# Fitting a helical minibinder to a YkgJ family protein

The starting design is an 88-residue helical minibinder set against a YkgJ family cysteine cluster protein from a Poribacteria bacterium. All structures and outcomes here are computed rather than measured, and real binding may differ.

Target sequence: MNQDIVGQNALDEYRQIINEIDVETQRLQTQTGGFPCPVNCYDCCYNTATMRISEIEARDLKTGLQELSEEIQNHILEKASKSITKLDAAGFYEENSATTAGMDMIEASKGSPEGACPMLVSGVCSVYNHRPIICRVWGYPINNRNKIGCCWKTFIGRRKEHTPIQYDHYWEKCRDLSEVIGNDSRVPNCYLVKRLLS

Starting binder sequence: MSVVDILKESAYDSESLRKVAELGDGISLDELAKVLAEDYKREQGIDISKKRIKRFKDTFEKNYGSENDVDTKEKFVEFFLLEVFQLQ

A model of the two together, with the target as the first chain:
Amino acid sequence: MNQDIVGQNALDEYRQIINEIDVETQRLQTQTGGFPCPVNCYDCCYNTATMRISEIEARDLKTGLQELSEEIQNHILEKASKSITKLDAAGFYEENSATTAGMDMIEASKGSPEGACPMLVSGVCSVYNHRPIICRVWGYPINNRNKIGCCWKTFIGRRKEHTPIQYDHYWEKCRDLSEVIGNDSRVPNCYLVKRLLS
Amino acid sequence: MSVVDILKESAYDSESLRKVAELGDGISLDELAKVLAEDYKREQGIDISKKRIKRFKDTFEKNYGSENDVDTKEKFVEFFLLEVFQLQ
């Protein structure tokens, strides 16, 4: 099958996943009177330079990055390069990101400006409409591998009053789509940004 | 609401609930973090190192405080879940 056709079909299915998530977040907003996060809050973005992103999510992110001015793209790339330099100095390499040693090196990087998501620019997400699925659900009650939680600023003490979003279900769909397009690896966000903008 | 209730809402196992019930709502964040990490290892097979647990706790306290009340412990449980989420 032609890879361009396979890739476009996978992106169309990813859009369906996003639409399903929008239905779930809209249900929760209706039940609770509106958008759950504090006004202009992006606190979750300050420790995600090394968040691992699936390939199907990355393809949508690339569209969002390409819409930005060259100045902003270069700024994002510079931030990602600084995060990578810090990880490299600690002995990290992409292939060990899922290991205990790799995760410990990632954690050591998070206490600094280099731990912030490179796409966070001037205190806001520069690619908000192209966010990975975790960024879309974090603020609502979510089920992830039998743990039910949320951002502590939103649904504290009310999680059992609502059916959680089944995050692990949507994550598995993203992984399956990434396998269909021939790249089922997940890469840390800072390496992803460098790849997408290079 | 009690710390036991918080852990029930977050689907922690019966051993975690028993340990928290024994220690009561006065459980320290150090003790709570250990309970949460041990549950994560039992349920998902991932060992969260002492260094990472300490960093999680220190980061939380620096940004959100260390009051010994149930509200703070609920926030810590949510913060802990966010931190370990990135282990997938």

The binder's helix 5 lies along the target's strands and an adjoining loop. From this helix, E78 rests against target G149, C150 and W152 and forms a salt bridge with R159. Binder L81, L82 and F85 meet target K147, W138 and N144, respectively.

On helix 1, binder S10 hydrogen-bonds to the backbone of target I148. Salt bridges join binder E9 to target R159 and K160, binder D39 to target K147, and binder R52 to target D104 and E107.

Each trial edits the current lead, the best design so far, which at first is the starting design.

## The surface facing target K147 and R159

Trial 1 applies D39A/E78Q to the current lead and is predicted to disfavor binding strongly. The edits remove the charges that helices 3 and 5 offer to target K147 and R159, and the variant cannot be placed reliably. Lost salt bridges are a plausible cause, though the two effects cannot be separated. Neither edit is kept.

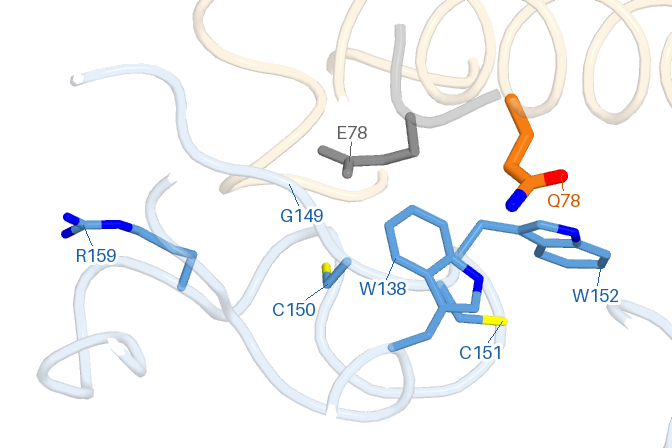
Binder E78Q near target C150, W152 and R159, with the old side chain gray, the new one orange and target residues blue. Dashes in these pictures mark polar contacts in a single prediction; the description keeps to bonds found in a majority of the models.

In trial 2, predicted binding after I6L/D39N remains comparable. Binder I6, on helix 1, only grazes target R159, and leucine finds no lasting partner. Binder N39 gives up the salt bridge to target K147, which suggests that this bridge is dispensable here. The current lead stands.

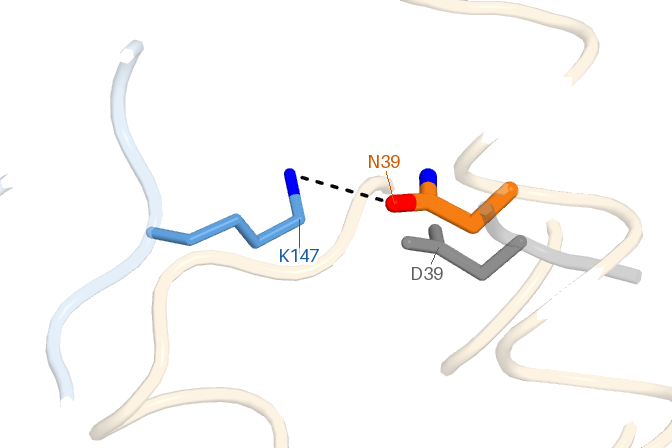
Binder D39N beside target K147.

Trial 3 sets E78D/L82H against the current lead, and the predicted advantage lies heavily with the lead. Aspartate shortens the acid reaching target R159, while histidine puts a polar ring where leucine meets target W138. No dependable arrangement emerges to show which change matters, and both are dropped.

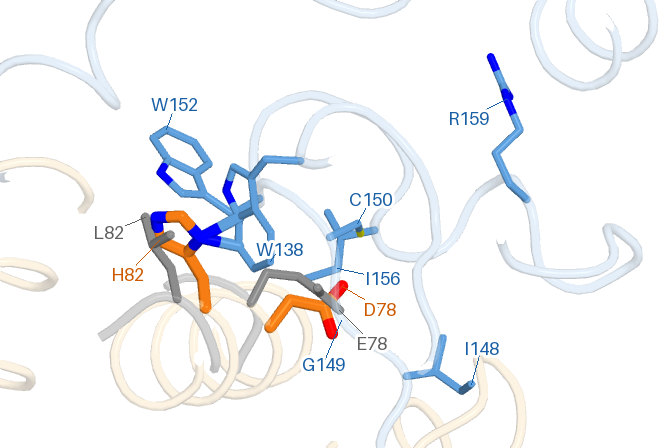
Binder E78D/L82H near target W138, C150, W152 and R159.

Swapped into the current lead in trial 4, I6Y/E78D does not appreciably alter predicted binding and is not retained. Binder D78 keeps contact with target C150 and the bridge to R159, but loses G149, W152 and the hydrogen bond to C150. Binder Y6 leans on target R159 and hydrogen-bonds to it. A shorter acid can apparently serve, although the tyrosine may be offsetting a cost.

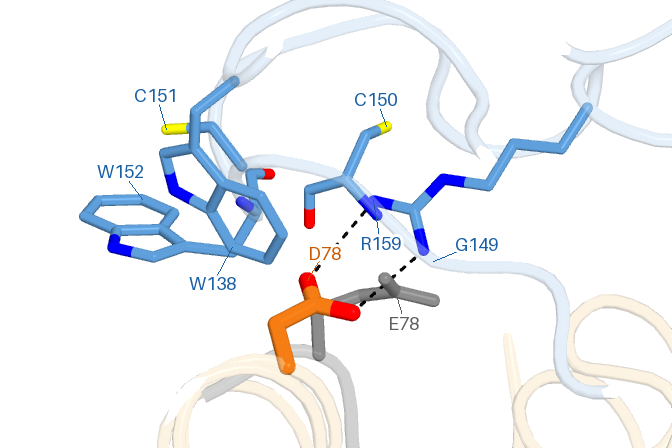
Binder E78D with target G149, C150, W152 and R159.

## The chain ends and the charged patches

Trial 5 introduces E9F/Q88V, which is expected to disfavor binding greatly. Binder E9 pairs with target R159 and K160. The terminal Q88 hydrogen-bonds to target N144 and, through its backbone, to the target's R52 and R186. Hydrophobic side chains can reproduce neither the salt bridges nor the side-chain hydrogen bond, which may be why no clear binding mode appears. The pair is discarded.

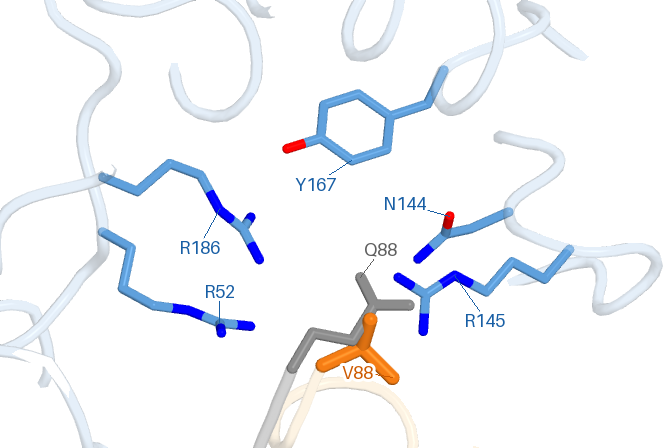
Binder Q88V among target R52, N144, R145 and R186.

In trial 6, modelled binding after M1Q/D71H deteriorates sharply, and the current lead is unchanged. Binder M1 touches target G157, while binder D71, on helix 5, has no consistent partner on the target. The variant's placement is uncertain, and these sparse contacts do not explain so large a loss.

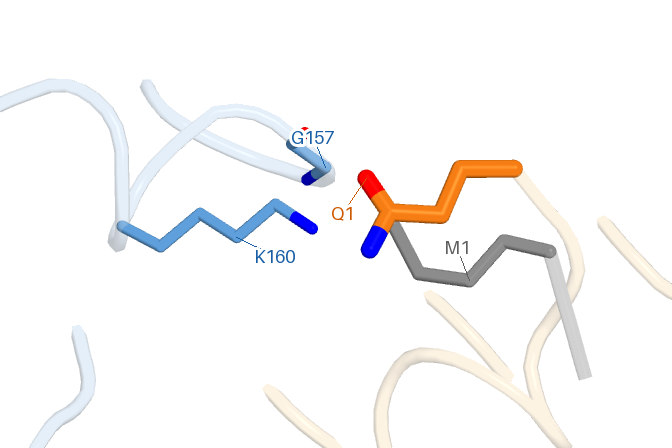
Binder M1Q near target G157 and K160, with the variant laid onto the earlier design's pose.

Trial 7 compares Y12N/D39W with the current lead, and the prediction favors the lead, which stays. Binder Y12, in the loop after helix 1, lies against target K147, whereas N12 hydrogen-bonds to target R159 and K160 in a shifted pose. Binder W39 offers nothing in place of the bridge to target K147. Helix 5 gains contacts, but binder S10 loses its backbone pairing with target I148. Releasing two holds on K147 together may let the binder slide.

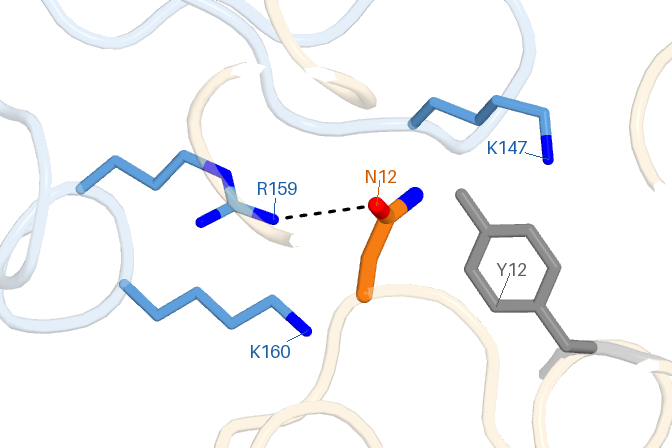
Binder Y12N with target K147, R159 and K160, the old binder laid onto the new pose.

In trial 8, the D39N/E78Y change severely impairs predicted binding and is set aside. The acids facing target K147 and R159 both disappear, and no trustworthy complex results. Because D39N is tolerated in trial 2, suspicion falls mainly on the bulky, uncharged tyrosine at binder position 78.

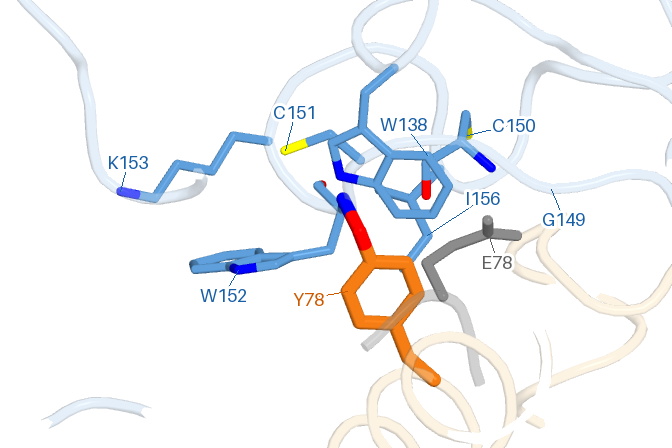
Binder E78Y near target G149, C150, W152 and I156.

Applied to the current lead in trial 9, E9Y/R52Y strongly disfavors binding in the prediction. Binder E9 complements the basic pair of target R159 and K160, while binder R52, on helix 4, complements the acidic pair of target D104 and E107. Tyrosine supplies neither charge, a likely reason that the variant finds no settled position. Both original residues stay.

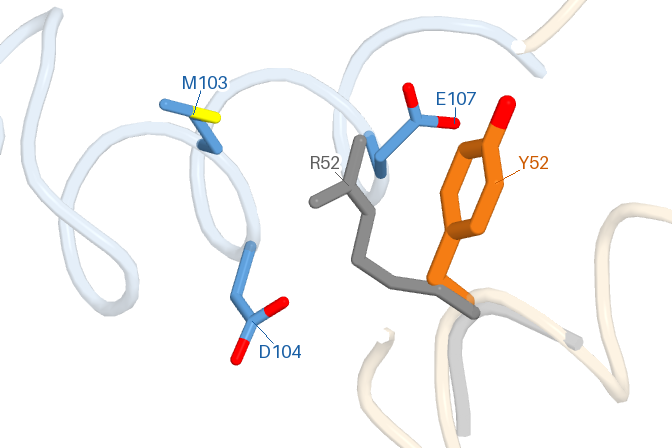
Binder R52Y near target M103, D104 and E107, with the variant laid onto the earlier design's pose.

In trial 10, computed binding after R52E/D71A deteriorates greatly, and the edits are dropped. The variant cannot be positioned with confidence, but in the old arrangement binder E52 would face target D104 and E107, turning attraction into repulsion. That is a tempting explanation. However, binder D71 also changes in the poorly performing trial 6, so its lack of steady target contacts does not clear it.

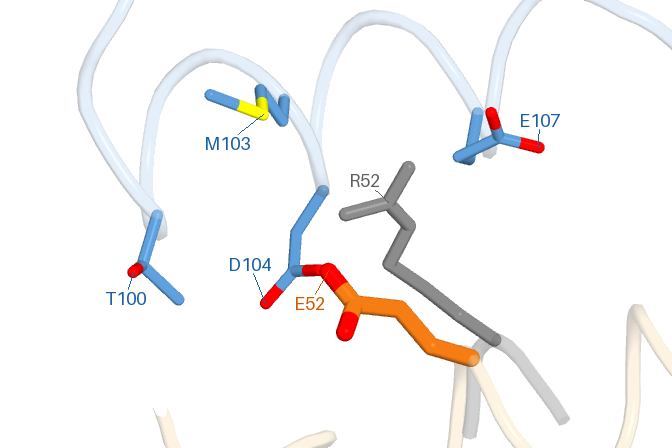
Binder R52E near target D104 and E107, with the variant laid onto the earlier design's pose.

## The target's strands and the nearby tryptophans

Trial 11 sets L81N/F85L against the current lead, with a large predicted advantage to the variant. Both positions lie on helix 5. Binder L81 only rests against target K147, whereas N81 keeps that contact, reaches I148 and hydrogen-bonds to its backbone. Binder F85 meets target N144, while L85 also reaches target M51 and Y167. Elsewhere, binder A11 gains a hydrogen bond to target K147 and binder E78 pairs backbones with target C150, although binder S10 loses its backbone pairing with target I148.

A small amide suits the exposed backbone of a strand, and leucine may settle into the neighboring surface more easily than a rigid ring. Neither edit can be credited alone. The variant becomes the current lead.

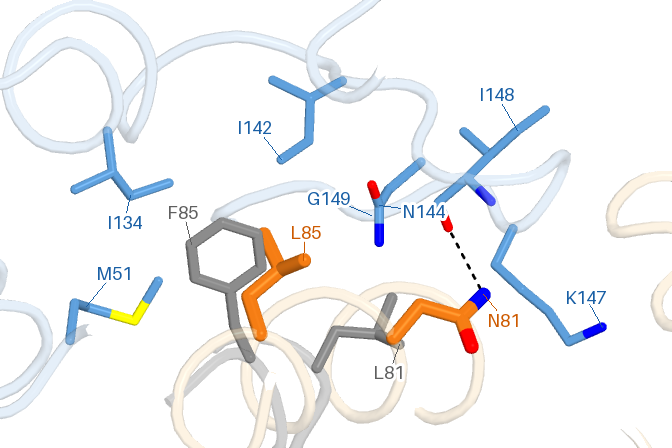
Binder L81N/F85L among target M51, N144, K147 and I148.

Swapped in during trial 12, S10V/D39S impairs predicted binding and is not carried forward. Binder S10 hydrogen-bonds to target K147 and the backbone of I148. Valine, which has no hydroxyl, makes neither bond and touches target R159 instead. Binder S39 loses the bridge to target K147. Since trial 2 tolerates losing that bridge, position 10 is the likelier source of the cost.

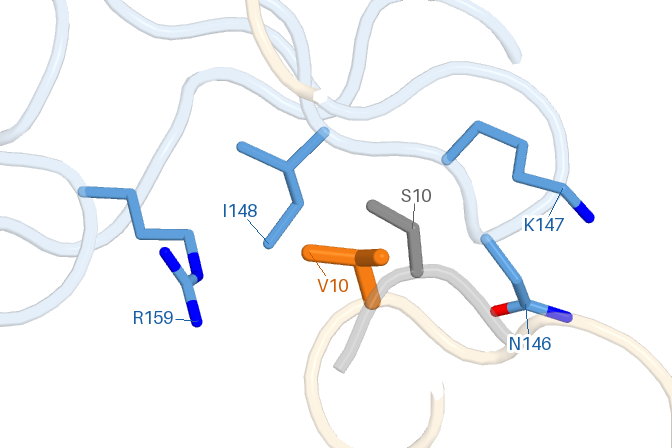
Binder S10V with target K147, I148 and R159.

Trial 13 applies Y64I/K75D, which is predicted to disfavor binding heavily. In the current lead, Y64 on helix 4 lies against target W152, and K75 on helix 5 against target I156. The variant yields no reliable structure of the complex and is dropped. Aspartate may be too short to keep the contact, and it adds negative charge near the binder's own E74 and E78, but isoleucine could also contribute.

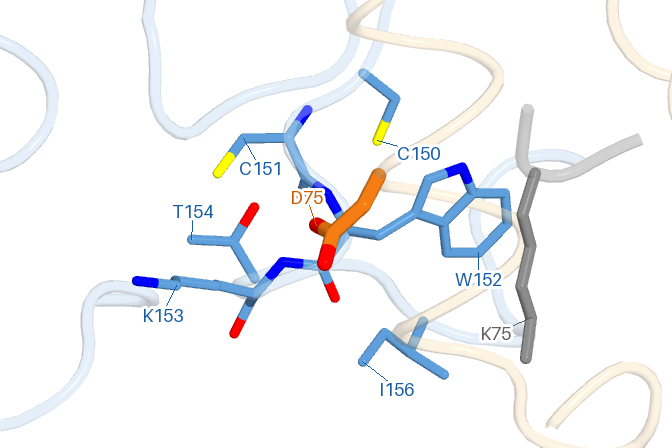
Binder K75D near target W152 and I156, with the variant laid onto the earlier design's pose.

In trial 14, expected binding after L82H/Q86L remains comparable, so the current lead stays. Binder H82 preserves leucine's contacts with target W138, I142, G149 and C151 and adds hydrogen bonds to the backbones of W138 and C151. One helical turn away, binder L86 trades target M51 and a hydrogen bond to K110 for contact with W138 and a backbone-mediated bond to T50. Gains and losses may cancel. Set beside trial 3, the result suggests that tolerance of histidine depends on the surrounding residues.

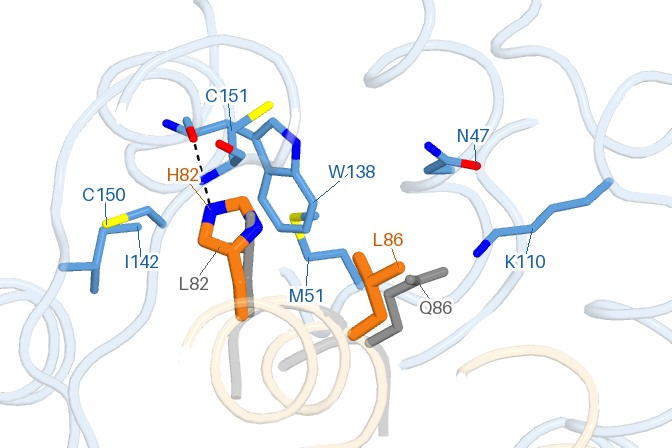
Binder L82H/Q86L among target N47, M51, K110, W138 and C151.

## The target segment from I148 to K160

Trial 15 weighs Y12I/E78Q against the current lead, which holds the predicted advantage and is retained. Binder I12 scarcely reaches target K147, where tyrosine sits against it, and nearby binder S10 loses its bond to target I148. Binder Q78 keeps the backbone pairing with target C150 and hydrogen-bonds to G157, but cannot form the salt bridge to R159. Either the missing ring or the missing charge could account for the decline.

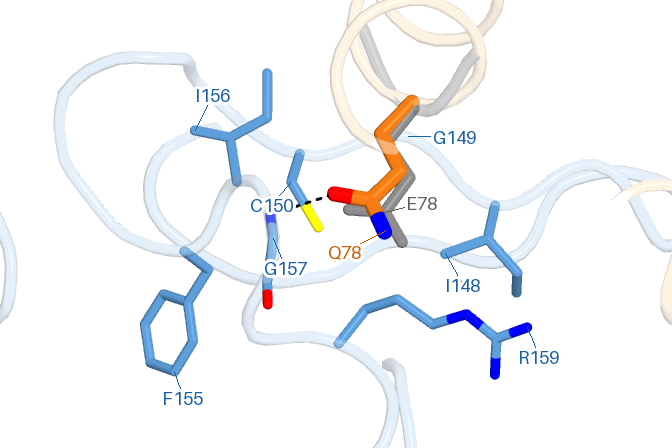
Binder E78Q with target C150, I156, G157 and R159.

In trial 16, the S10N/Y64V change boosts predicted binding. Binder N10 retains the hydrogen bond to the backbone of target I148 while giving up serine's contacts with K147. Binder V64 still touches target W152, so that contact needs no aromatic ring. Binder A11 now meets target N146, and binder Q86 meets target W138. The edited residues gain no partners themselves, so the benefit may come from a subtle improvement in overall fit. Both edits pass into the current lead.

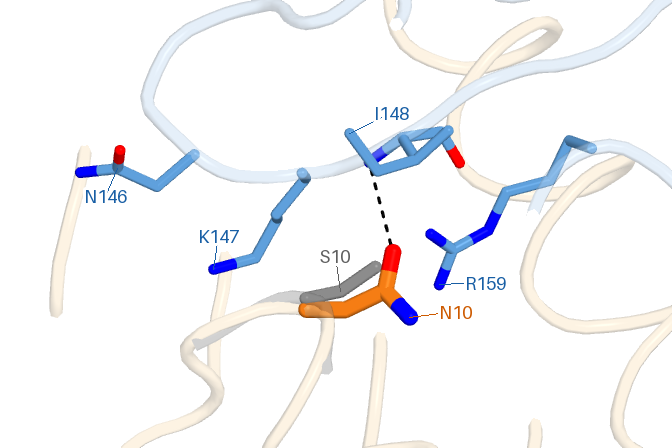
Binder S10N beside target N146, K147 and I148.

Applied to the current lead in trial 17, E9D/E74W is predicted to be roughly binding-neutral and is not adopted. The shorter binder D9 keeps the salt bridge to target K160 but loses R159. On helix 5, W74 replaces a bridge to target K160 with packing against G157 and K160. The new surface contact may make up for the lost charge pairs, or those pairs may contribute little.

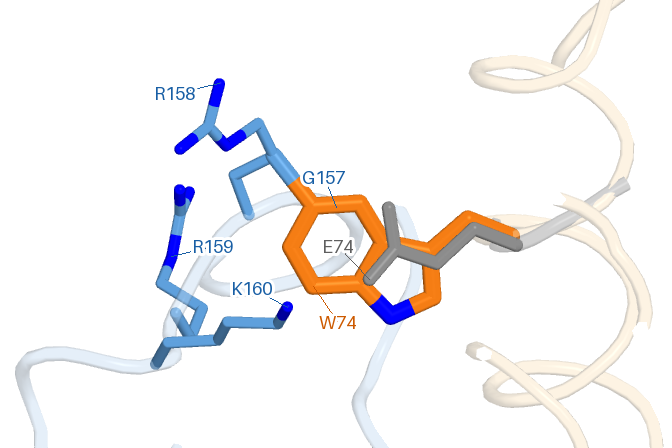
Binder E74W near target G157, R159 and K160.

In trial 18, modelled binding after N10I/E78F deteriorates, and neither edit is kept. Binder I10 touches target K147 but has no side-chain group to bond with I148. Binder F78 spreads over target I148, G149, C150 and F155, giving up hydrogen bonds to C150 and G157 and the bridge to R159. Binder E9 and E74 also lose their bridges to target K160. Added nonpolar contact seems a poor substitute for this polar network.

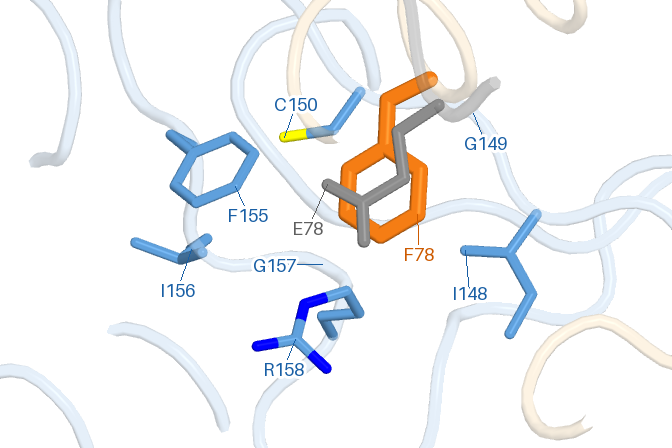
Binder E78F among target I148, G149, C150 and F155.

## The interface as a whole

The best design overall carries S10N/Y64V/L81N/F85L, from trials 11 and 16. It is predicted to bind far better than the starting design, and its interface is modelled with confidence.

Final binder sequence: MSVVDILKENAYDSESLRKVAELGDGISLDELAKVLAEDYKREQGIDISKKRIKRFKDTFEKNVGSENDVDTKEKFVEFFNLEVLQLQ

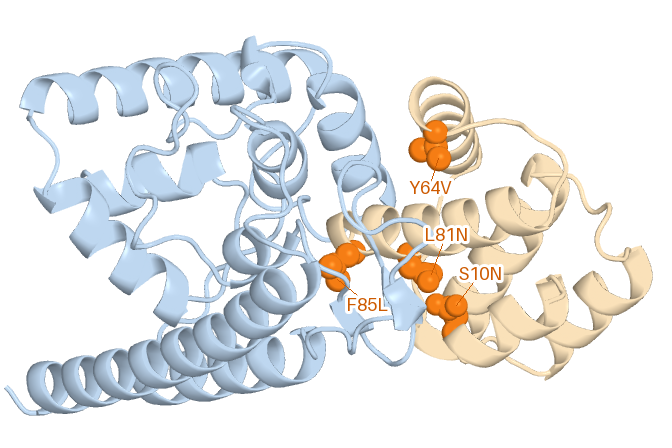
The whole final complex, with the target pale blue, the binder pale orange and the side chains that differ from the start as orange spheres.

The predictions favor an interface carried by helix 5, with polar groups facing the target's exposed backbone. Binder position 78 does best as an acid that can reach target R159 while lying against C150. Glutamate serves throughout, and aspartate in only one of two settings. Asparagines at binder positions 10 and 81 both bond to the backbone of target I148. Aliphatic side chains supply packing, with binder L82 against target W138, binder L85 among target I134, I142, N144 and Y167, and binder V64 against target W152.

Around this center, the predictions favor an acid at binder position 9 for target R159 and K160, arginine at position 52 for target D104 and E107, and tyrosine at position 12 for target K147. The changes to avoid are uncharged residues at binder position 78, hydrophobic ones at 10, aromatic ones at 9, and loss of the positive charge at 52. Because the edits come in pairs, these preferences are firmest where several different variants agree.